Designing a nanobody against a CheW-like protein

The target is a CheW-like domain-containing protein from an unclassified Clostridium: MNREKEGCRMEIETARELLCFSSDGAYYAVDFLDIVEICIHIRLQFVPRQPEHFCGVFYYKGMIVPVVRLGGRREEMPDGNATVLVVKGKPDLFGILLPGSPWMESVEEKHLAKDHSGAVIPERWAAKGIYWKHDRMICLLDIDRSKEMLSADVRI

The starting nanobody, numbered sequentially along its chain, is: QVQLVESGGGLVQAGGSLRLSCAASGFTGTINVMGWYRQAPGKEREFVAAISSSIGFTYYADSVKGRFTISRDNAKNTVYLQMNSLKPEDTAVYYCAVRARDRGSRGLRYKYWGQGTQVTVSS

Predicted complex (target, then binder):
Amino acid sequence: MNREKEGCRMEIETARELLCFSSDGAYYAVDFLDIVEICIHIRLQFVPRQPEHFCGVFYYKGMIVPVVRLGGRREEMPDGNATVLVVKGKPDLFGILLPGSPWMESVEEKHLAKDHSGAVIPERWAAKGIYWKHDRMICLLDIDRSKEMLSADVRI
Amino acid sequence: QVQLVESGGGLVQAGGSLRLSCAASGFTGTINVMGWYRQAPGKEREFVAAISSSIGFTYYADSVKGRFTISRDNAKNTVYLQMNSLKPEDTAVYYCAVRARDRGSRGLRYKYWGQGTQVTVSS
């Protein structure tokens, strides 16, 4: 289906490329523009006395990057073979542990439902809204707000 | 006007290579994402690869990872798709896609599509 016939006419309609993934039976997404890198085969360095959602740290281009999971289950931690989604933040980067293979979706901004009261949003995470795609409810994470909420618990 | 001009498609034998190009012009603001999608007959359009303009982050569909390489030339607002080790399953119309902000859009970003270029991989 051709979605854009006239080309340069600027409307309030927008589109997003979303990197989607599943976690604990729910679906989540991060805007492609919030992504710095997907790092594979990462060995996380454990840091004791951290909140349940904290997975550890790793070196990334001369920086120490904290890594978090969406759920609170520690037994899911990979030993030396983590895949980490590094996301853009200010002033520092952080990583999200990817539990499985992600995929890309292209969605229109007008289809973002801002009322996400029915979505499963993990503790200390914020959402921008939800999309329905192929009968799946996909929760678009708010990276900036989630970073603030997560950082309040991880003080090093 | 905004234009996306794809080129480089054609007929190639399995195992061969092609390089697609997409030149973007007429944008008054910032191009944020450039990428490729494809649509085979009777199938829905599917994602192939994307690259961010600011950081250069690349992402590939599993079906092409290791065989295709996306790259860009920001000075020319051009994105490339180097397709190696082509298989008959890669036969499709390949569409360039761009997500960009117009200068007056107040941060809104629109997605634009090219007209497509045919890639046919014969056995």
């Amino acid at each position: 289906m051709n979605r854009e016939k006239e080309g340069c006419r600027m409307e309030i309609e927008t589109a997003r490329e979303l990197l989607c993934f599943s976690s604990d039976g729910a679906y989540y997404a991060v805007d492609f523009l919030d992504i710095v890198e997907i790092c594979i085969h990462i060995r996380l360095q454990f840091v004791p006395r951290q909140p349940e959602h904290f997975c550890g740290v790793f070196y990334y281009k001369g920086m120490i990057v904290p890594v978090v999971r969406l759920g609170g289950r520690r037994e899911e931690m990979p030993d030396g073979n983590a895949t980490v989604l590094v996301v853009k933040g200010k002033p520092d980067l952080f990583g999200i542990l990817l539990p499985g293979s992600p995929w890309m979706e292209s969605v229109e901004e007008k289809h973002l439902a801002k009322d996400h009261s029915g979505a499963v949003i993990p503790e200390r995470w914020a959402a921008k809204g939800i999309y329905w795609k192929h009968d799946r409810m996909i929760c678009l994470l708010d990276i900036d707000r989630s970073k603030e909420m997560l950082s309040a618990d991880v003080r090093i | 006007q905004v234009q996306l001009v794809e080129s480089g498609g054609g007929l190639v034998q399995a195992g061969g290579s092609l390089r697609l190009s997409c030149a973007a012009s007429g944008f008054t603001g910032t191009i944020n994402v450039m990428g490729w999608y494809r649509q085979a007959p009777g199938k829905e359009r599917e994602f192939v690869a994307a690259i961010s303009s600011s950081i250069g982050f690349t992402y590939y569909a599993d079906s092409v990872k290791g065989r295709f390489t996306i790259s860009r030339d920001n000075a020319k607002n051009t994105v490339y798709l180097q397709m190696n080790s082509l298989k008959p399953e890669d036969t499709a119309v390949y569409y360039c896609a761009v997500r960009a902000r117009d200068r007056g859009s107040r941060g809104l970003r629109y997605k634009y599509w090219g007209q497509g270029t045919q890639v046919t991989v014969s056995s």

All structures here are predicted, and binding outcomes are computed from them rather than measured.

We begin with S54D. The binder's Ser54, in CDR2, has no consistent contact with the target. With this mutation, the binder is predicted to grip the target far better. Asp54 forms a salt bridge with target Lys88, and giving that positive charge a partner probably explains the gain. This mutant becomes the current lead.

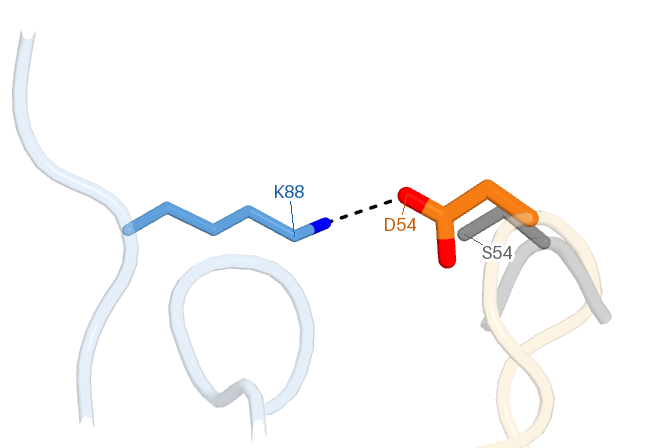
S54D beside target Lys88, with the old side chain gray, the new one orange and target residues blue. Dashes in these pictures mark polar contacts in a single prediction; the text counts only contacts that most of the models share.

K111R alters a CDR3 lysine that rests on the target's Ala15, pairs with its Glu17 and hydrogen-bonds to its Ser106. The modelled complex is about as tight as the current lead's. Arginine keeps those contacts and adds a hydrogen bond to the backbone of target Val107, so either positive side chain seems adequate. Lys111 stays.

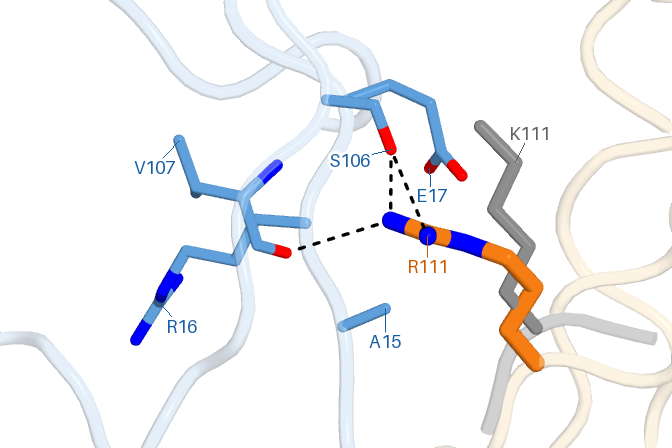
K111R with target Ala15, Glu17, Ser106 and Val107.

Consider N32D+D54S+I55V+T58S. In CDR1, Asn32 touches target Leu33. In CDR2, Asp54 pairs with target Lys88, Ile55 meets target Val36, and Thr58 has no regular partner. The predicted interface is about as good as the current lead's, and the mutant is set aside. Asp32 and Val55 preserve the packing, while Ser54 hydrogen-bonds to Lys88. That bond or the accompanying mutations may offset the missing salt bridge.

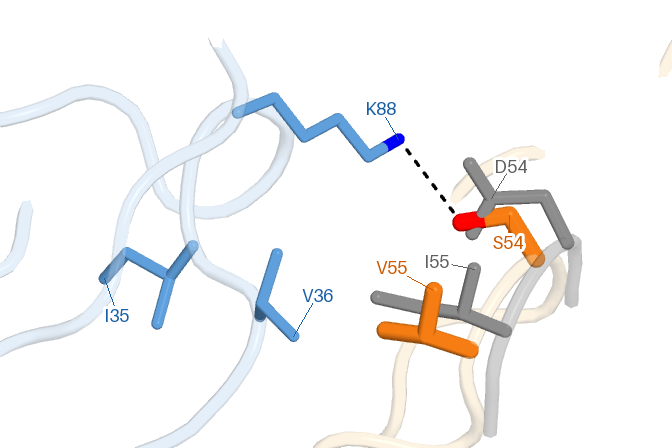
I55V and D54S with target Ile35, Val36 and Lys88.

Now take F57L+Y59R+L108I+K111P. In CDR2, Phe57 covers target Phe32 and Ile35 through Ile38, while Tyr59 contacts target Leu19, Phe32, Ile38, Pro102 and Met104. In CDR3, Leu108 touches target Thr14 and Lys111 pairs with target Glu17. This binder is predicted to underperform the current lead badly. It cannot be placed reliably on the target, so its contacts are unknown. Removing two rings from a hydrophobic patch and putting proline in CDR3 are both plausible causes.

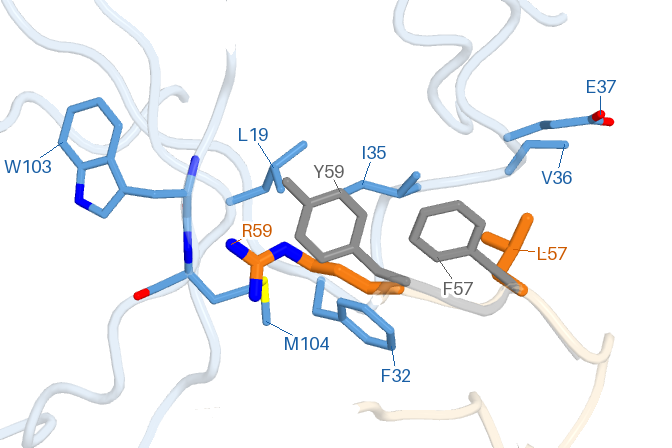
Y59R and F57L overlaid on the earlier design's pose, near target Leu19, Phe32, Val36 and Met104.

R109D reverses the charge of a CDR3 residue lying against target Leu33. Relative to the current lead, it makes the computed interaction stronger. Asp109 forms a backbone-to-backbone hydrogen bond with target Ala15, whose bond to binder Arg99 disappears. Binder Tyr112 gains contact with target Ile12, and binder Arg45 no longer sits near the like charge of target Arg9. The benefit may therefore come from how the loop settles. R109D joins the current lead.

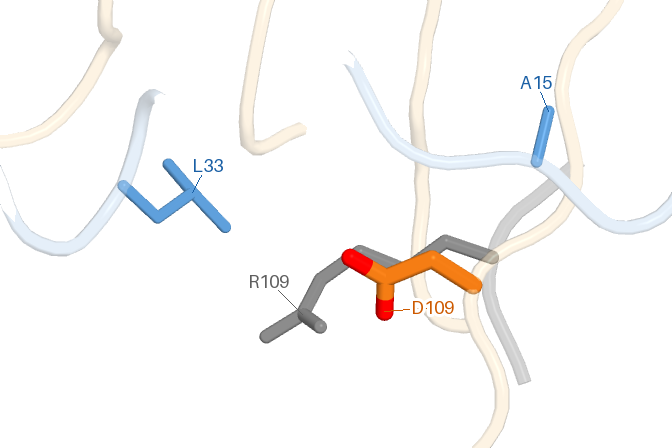
R109D with target Ala15 and Leu33.

R99K+L108A+D109E+Y112F lies wholly in CDR3. Arg99 forms salt bridges with target Glu17 and Asp31, and the other three residues contact target Thr14, Ala15 and Ile12, respectively. This mutant is expected to grip far worse than the current lead. Lys99 loses both bridges and bonds only to the Ala15 backbone. Ala108 scarcely reaches Thr14, Glu109 keeps its backbone bond, and Phe112 shifts to target Met10. The lost charge pairs are a likely cause, though not an isolated one.

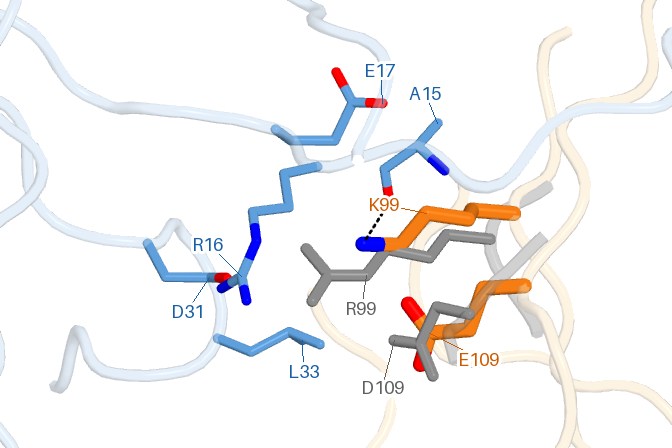
R99K and D109E with target Ala15, Glu17 and Asp31.

G29S changes a CDR1 glycine with no lasting target contact. The predicted complex is no tighter or looser than the current lead's. Serine finds no partner either, which probably explains the tie, and glycine stays.

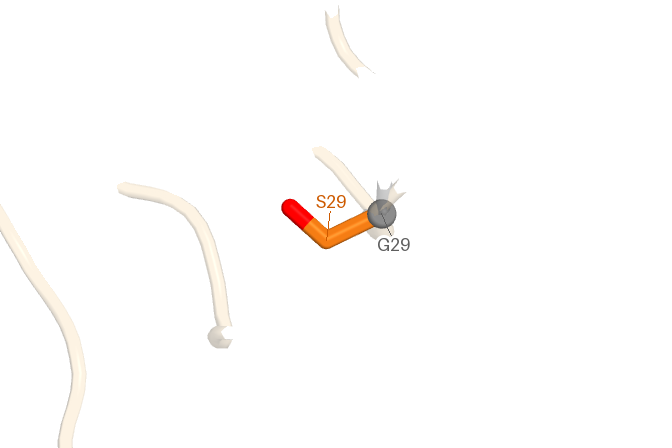
G29S, with no target residue near enough to draw.

In N32A+S53T+I55V+K111R, Asn32 starts against target Leu33, Ile55 against target Val36, and Lys111 paired with target Glu17, while Ser53 in CDR2 is unengaged. The computed interface is better than the current lead's. Ala32 still touches Leu33, Thr53 remains free, and Val55 now lies against target Lys88. Arg111 bridges target Glu13 as well as Glu17 and bonds to the backbone of target Arg16. Either packing or charge pairing could contribute, and this comparison cannot separate them. All four mutations enter the current lead.

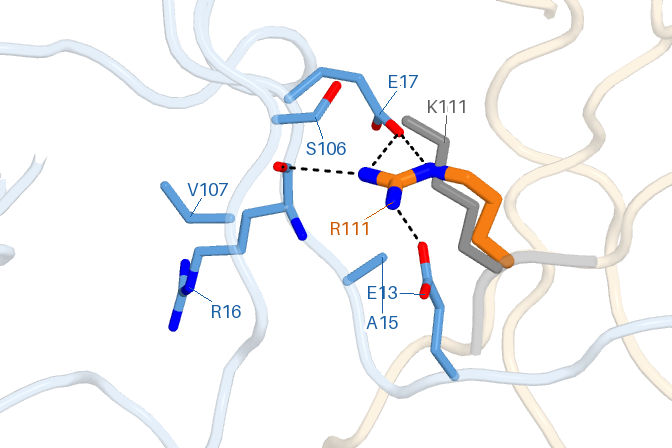
K111R with target Glu13, Arg16, Glu17 and Ser106.

Next comes V33N+F57M+Y59W+Y112E. Val33 in CDR1 sits on target Phe32 and Leu33, Phe57 and Tyr59 cover the patch around Phe32, and Tyr112 touches target Ile12. In the model, this binder falls far short of the current lead. Asn33 gives up Phe32 and hydrogen-bonds to target Glu17, Met57 misses target Val36, Trp59 loses tyrosine's hydrogen bond to the backbone of target Pro102, and Glu112 disengages. Poorer hydrophobic fit probably contributes.

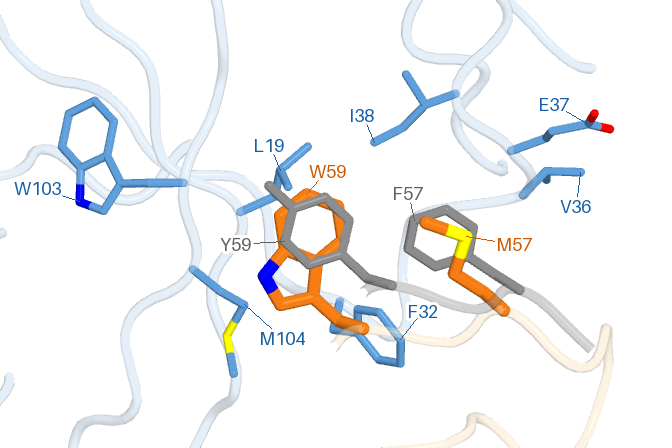
Y59W and F57M with target Leu19, Phe32, Val36, Ile38 and Met104.

F57S alone replaces the ring spanning target Phe32 and Ile35 through Ile38. It makes the predicted interaction weaker than the current lead's. Serine still touches Phe32 and hydrogen-bonds to the backbone of target Ile35 and Val36, but most of the packing goes, and binder Ser52 loses Phe32. The new polar bonds apparently cannot replace a broad nonpolar surface.

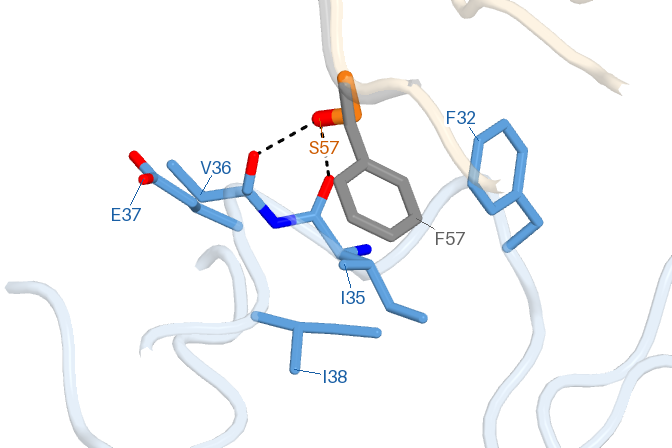
F57S with target Phe32 and Ile35 through Ile38.

V33L+T53S+D54S+R111K changes the valine on target Phe32 and Leu33, the uninvolved Thr53, the partner of target Lys88, and the arginine bridging target Glu13 and Glu17. The modelled grip is far worse than the current lead's. The new leucine also reaches Glu17, Ser53 stays free, Ser54 only grazes Lys88, and Lys111 loses the Glu13 bridge. Binder Asp109 loses its backbone bond too. Extra bulk at position 33 may shift the binder, compounding the lost charge pairs.

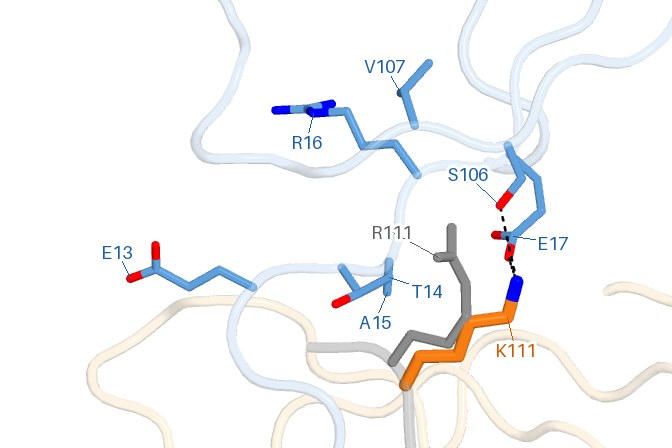
R111K, one of four mutations, with target Glu13, Ala15, Glu17 and Ser106.

R111K by itself changes that same partner of target Glu13 and Glu17. The complex is expected to be about as tight as the current lead's. Lysine loses the Glu13 bridge but keeps Glu17 and hydrogen-bonds to target Ser106. The second bridge thus seems dispensable, and the earlier gain from N32A+S53T+I55V+K111R probably owes more to the other three mutations. Arg111 is retained.

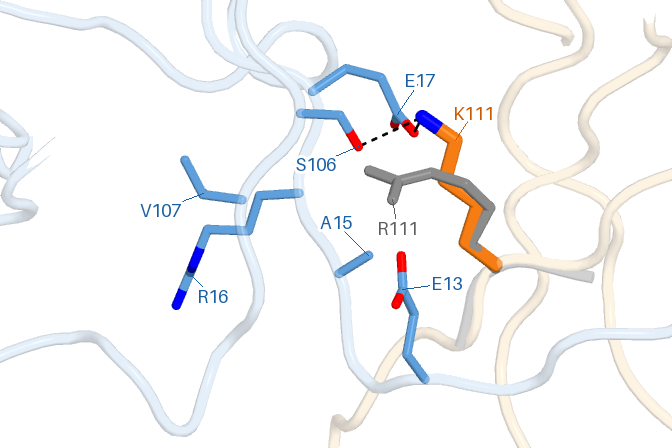
R111K alone with target Glu13, Arg16, Glu17 and Ser106.

Y112R replaces the CDR3 ring resting on target Ile12. The predicted interface roughly equals the current lead's. Arg112 merely brushes target Glu11, and binder Tyr110 leaves target Ile12 and Thr14, suggesting that this packing contributes little. Tyr112 stays.

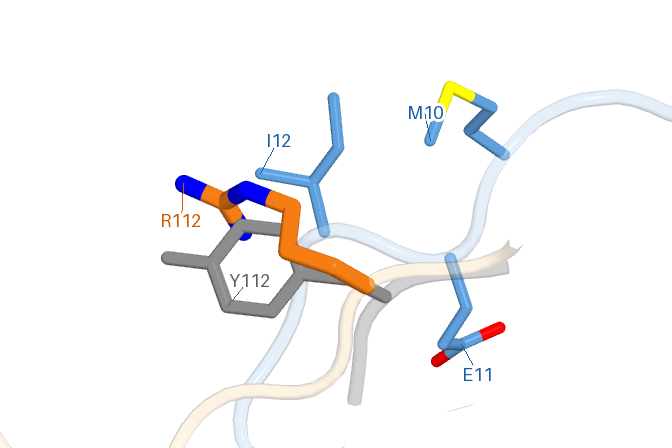
Y112R with target Met10, Glu11 and Ile12.

R101H affects a CDR3 arginine without a stable target partner. With it in place, the binder is predicted to match the current lead. Histidine is equally unengaged, the likely reason for the tie, and is not adopted.

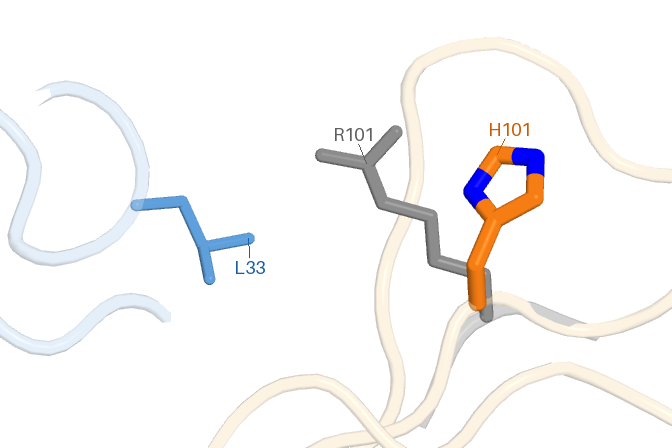
R101H near target Leu33.

In V33T+I51L+F57Y+R99K, Val33 and Phe57 start out pressed against target Phe32, Ile51 in CDR2 just skims it, and Arg99 bridges target Glu17 and Asp31. Relative to the current lead, the computed interaction is far weaker. Thr33, Leu51 and Tyr57 keep their predecessors' contacts, while Lys99 retains the Glu17 bridge but loses Asp31. Both mutants containing R99K fare badly, hinting that arginine's broad charged head is needed to span both acids, although other mutations accompany it each time.

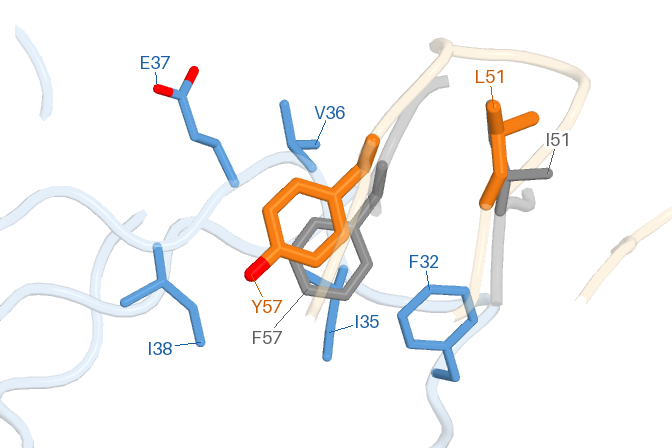
F57Y and I51L with target Phe32 and Ile35 through Ile38.

A32R+Y59W+D109G+R111K changes the alanine on target Leu33, the tyrosine bonded to target Pro102, the aspartate bonded to target Ala15, and the arginine paired with target Glu13 and Glu17. This binder is predicted to grip far worse than the current lead. Arg32 and Trp59 keep their packing partners, but the hydrogen bonds to Pro102 and Ala15 vanish, as does the Glu13 bridge. Since R111K alone is neutral, tryptophan's lack of a hydroxyl and glycine's flexibility are likelier explanations.

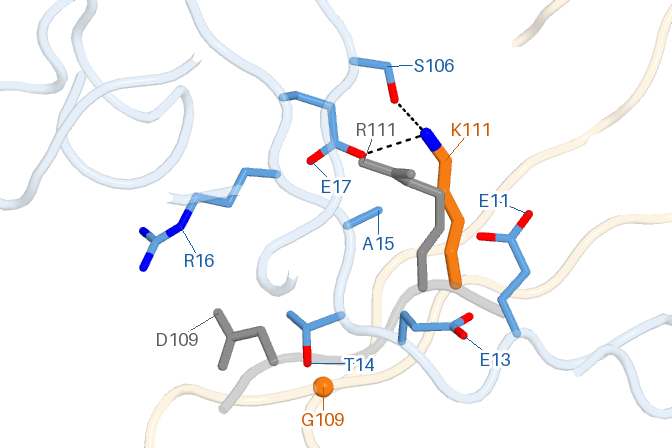
R111K and D109G with target Glu13, Thr14, Ala15 and Glu17.

The best design overall carries N32A+S53T+S54D+I55V+R109D+K111R. Its interface is modelled with confidence, and it is predicted to bind far better than the starting nanobody.

Its sequence is: QVQLVESGGGLVQAGGSLRLSCAASGFTGTIAVMGWYRQAPGKEREFVAAISTDVGFTYYADSVKGRFTISRDNAKNTVYLQMNSLKPEDTAVYYCAVRARDRGSRGLDYRYWGQGTQVTVSS

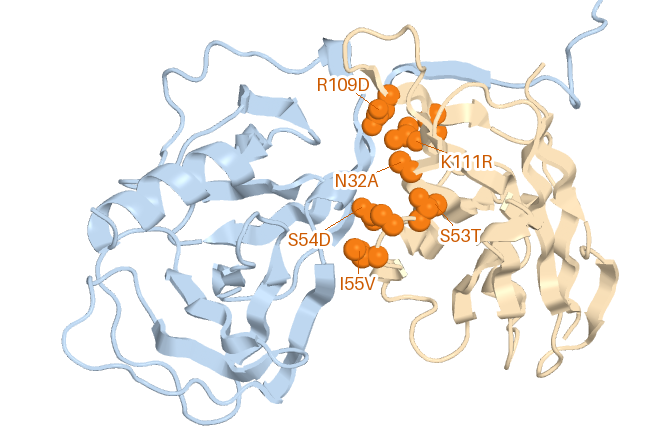
The whole final complex, with the target pale blue, the binder pale orange and side chains that differ from the start as orange spheres.

The predictions favor a binder that covers the hydrophobic patch around target Phe32 with a compact Val33 and aromatic Phe57 and Tyr59, the tyrosine also bonding to the backbone of target Pro102. Of these three, only Phe57 is tested alone. Around the patch, they favor complementary charges: aspartate at binder position 54 for target Lys88, arginine at 99 for target Glu17 and Asp31, and lysine or arginine at 111 for Glu17. They also prefer aspartate to arginine at binder position 109, where the backbone pairs with target Ala15, and they favor binder Ala32, Thr53 and Val55 as a group.

Binder positions 29, 101 and 112 tolerate the substitutions tried. The predictions argue against a small polar residue at 57 and, less certainly because the mutations come in combinations, against a larger or polar residue at 33, tryptophan or arginine at 59, lysine at 99, glycine at 109 and proline at 111.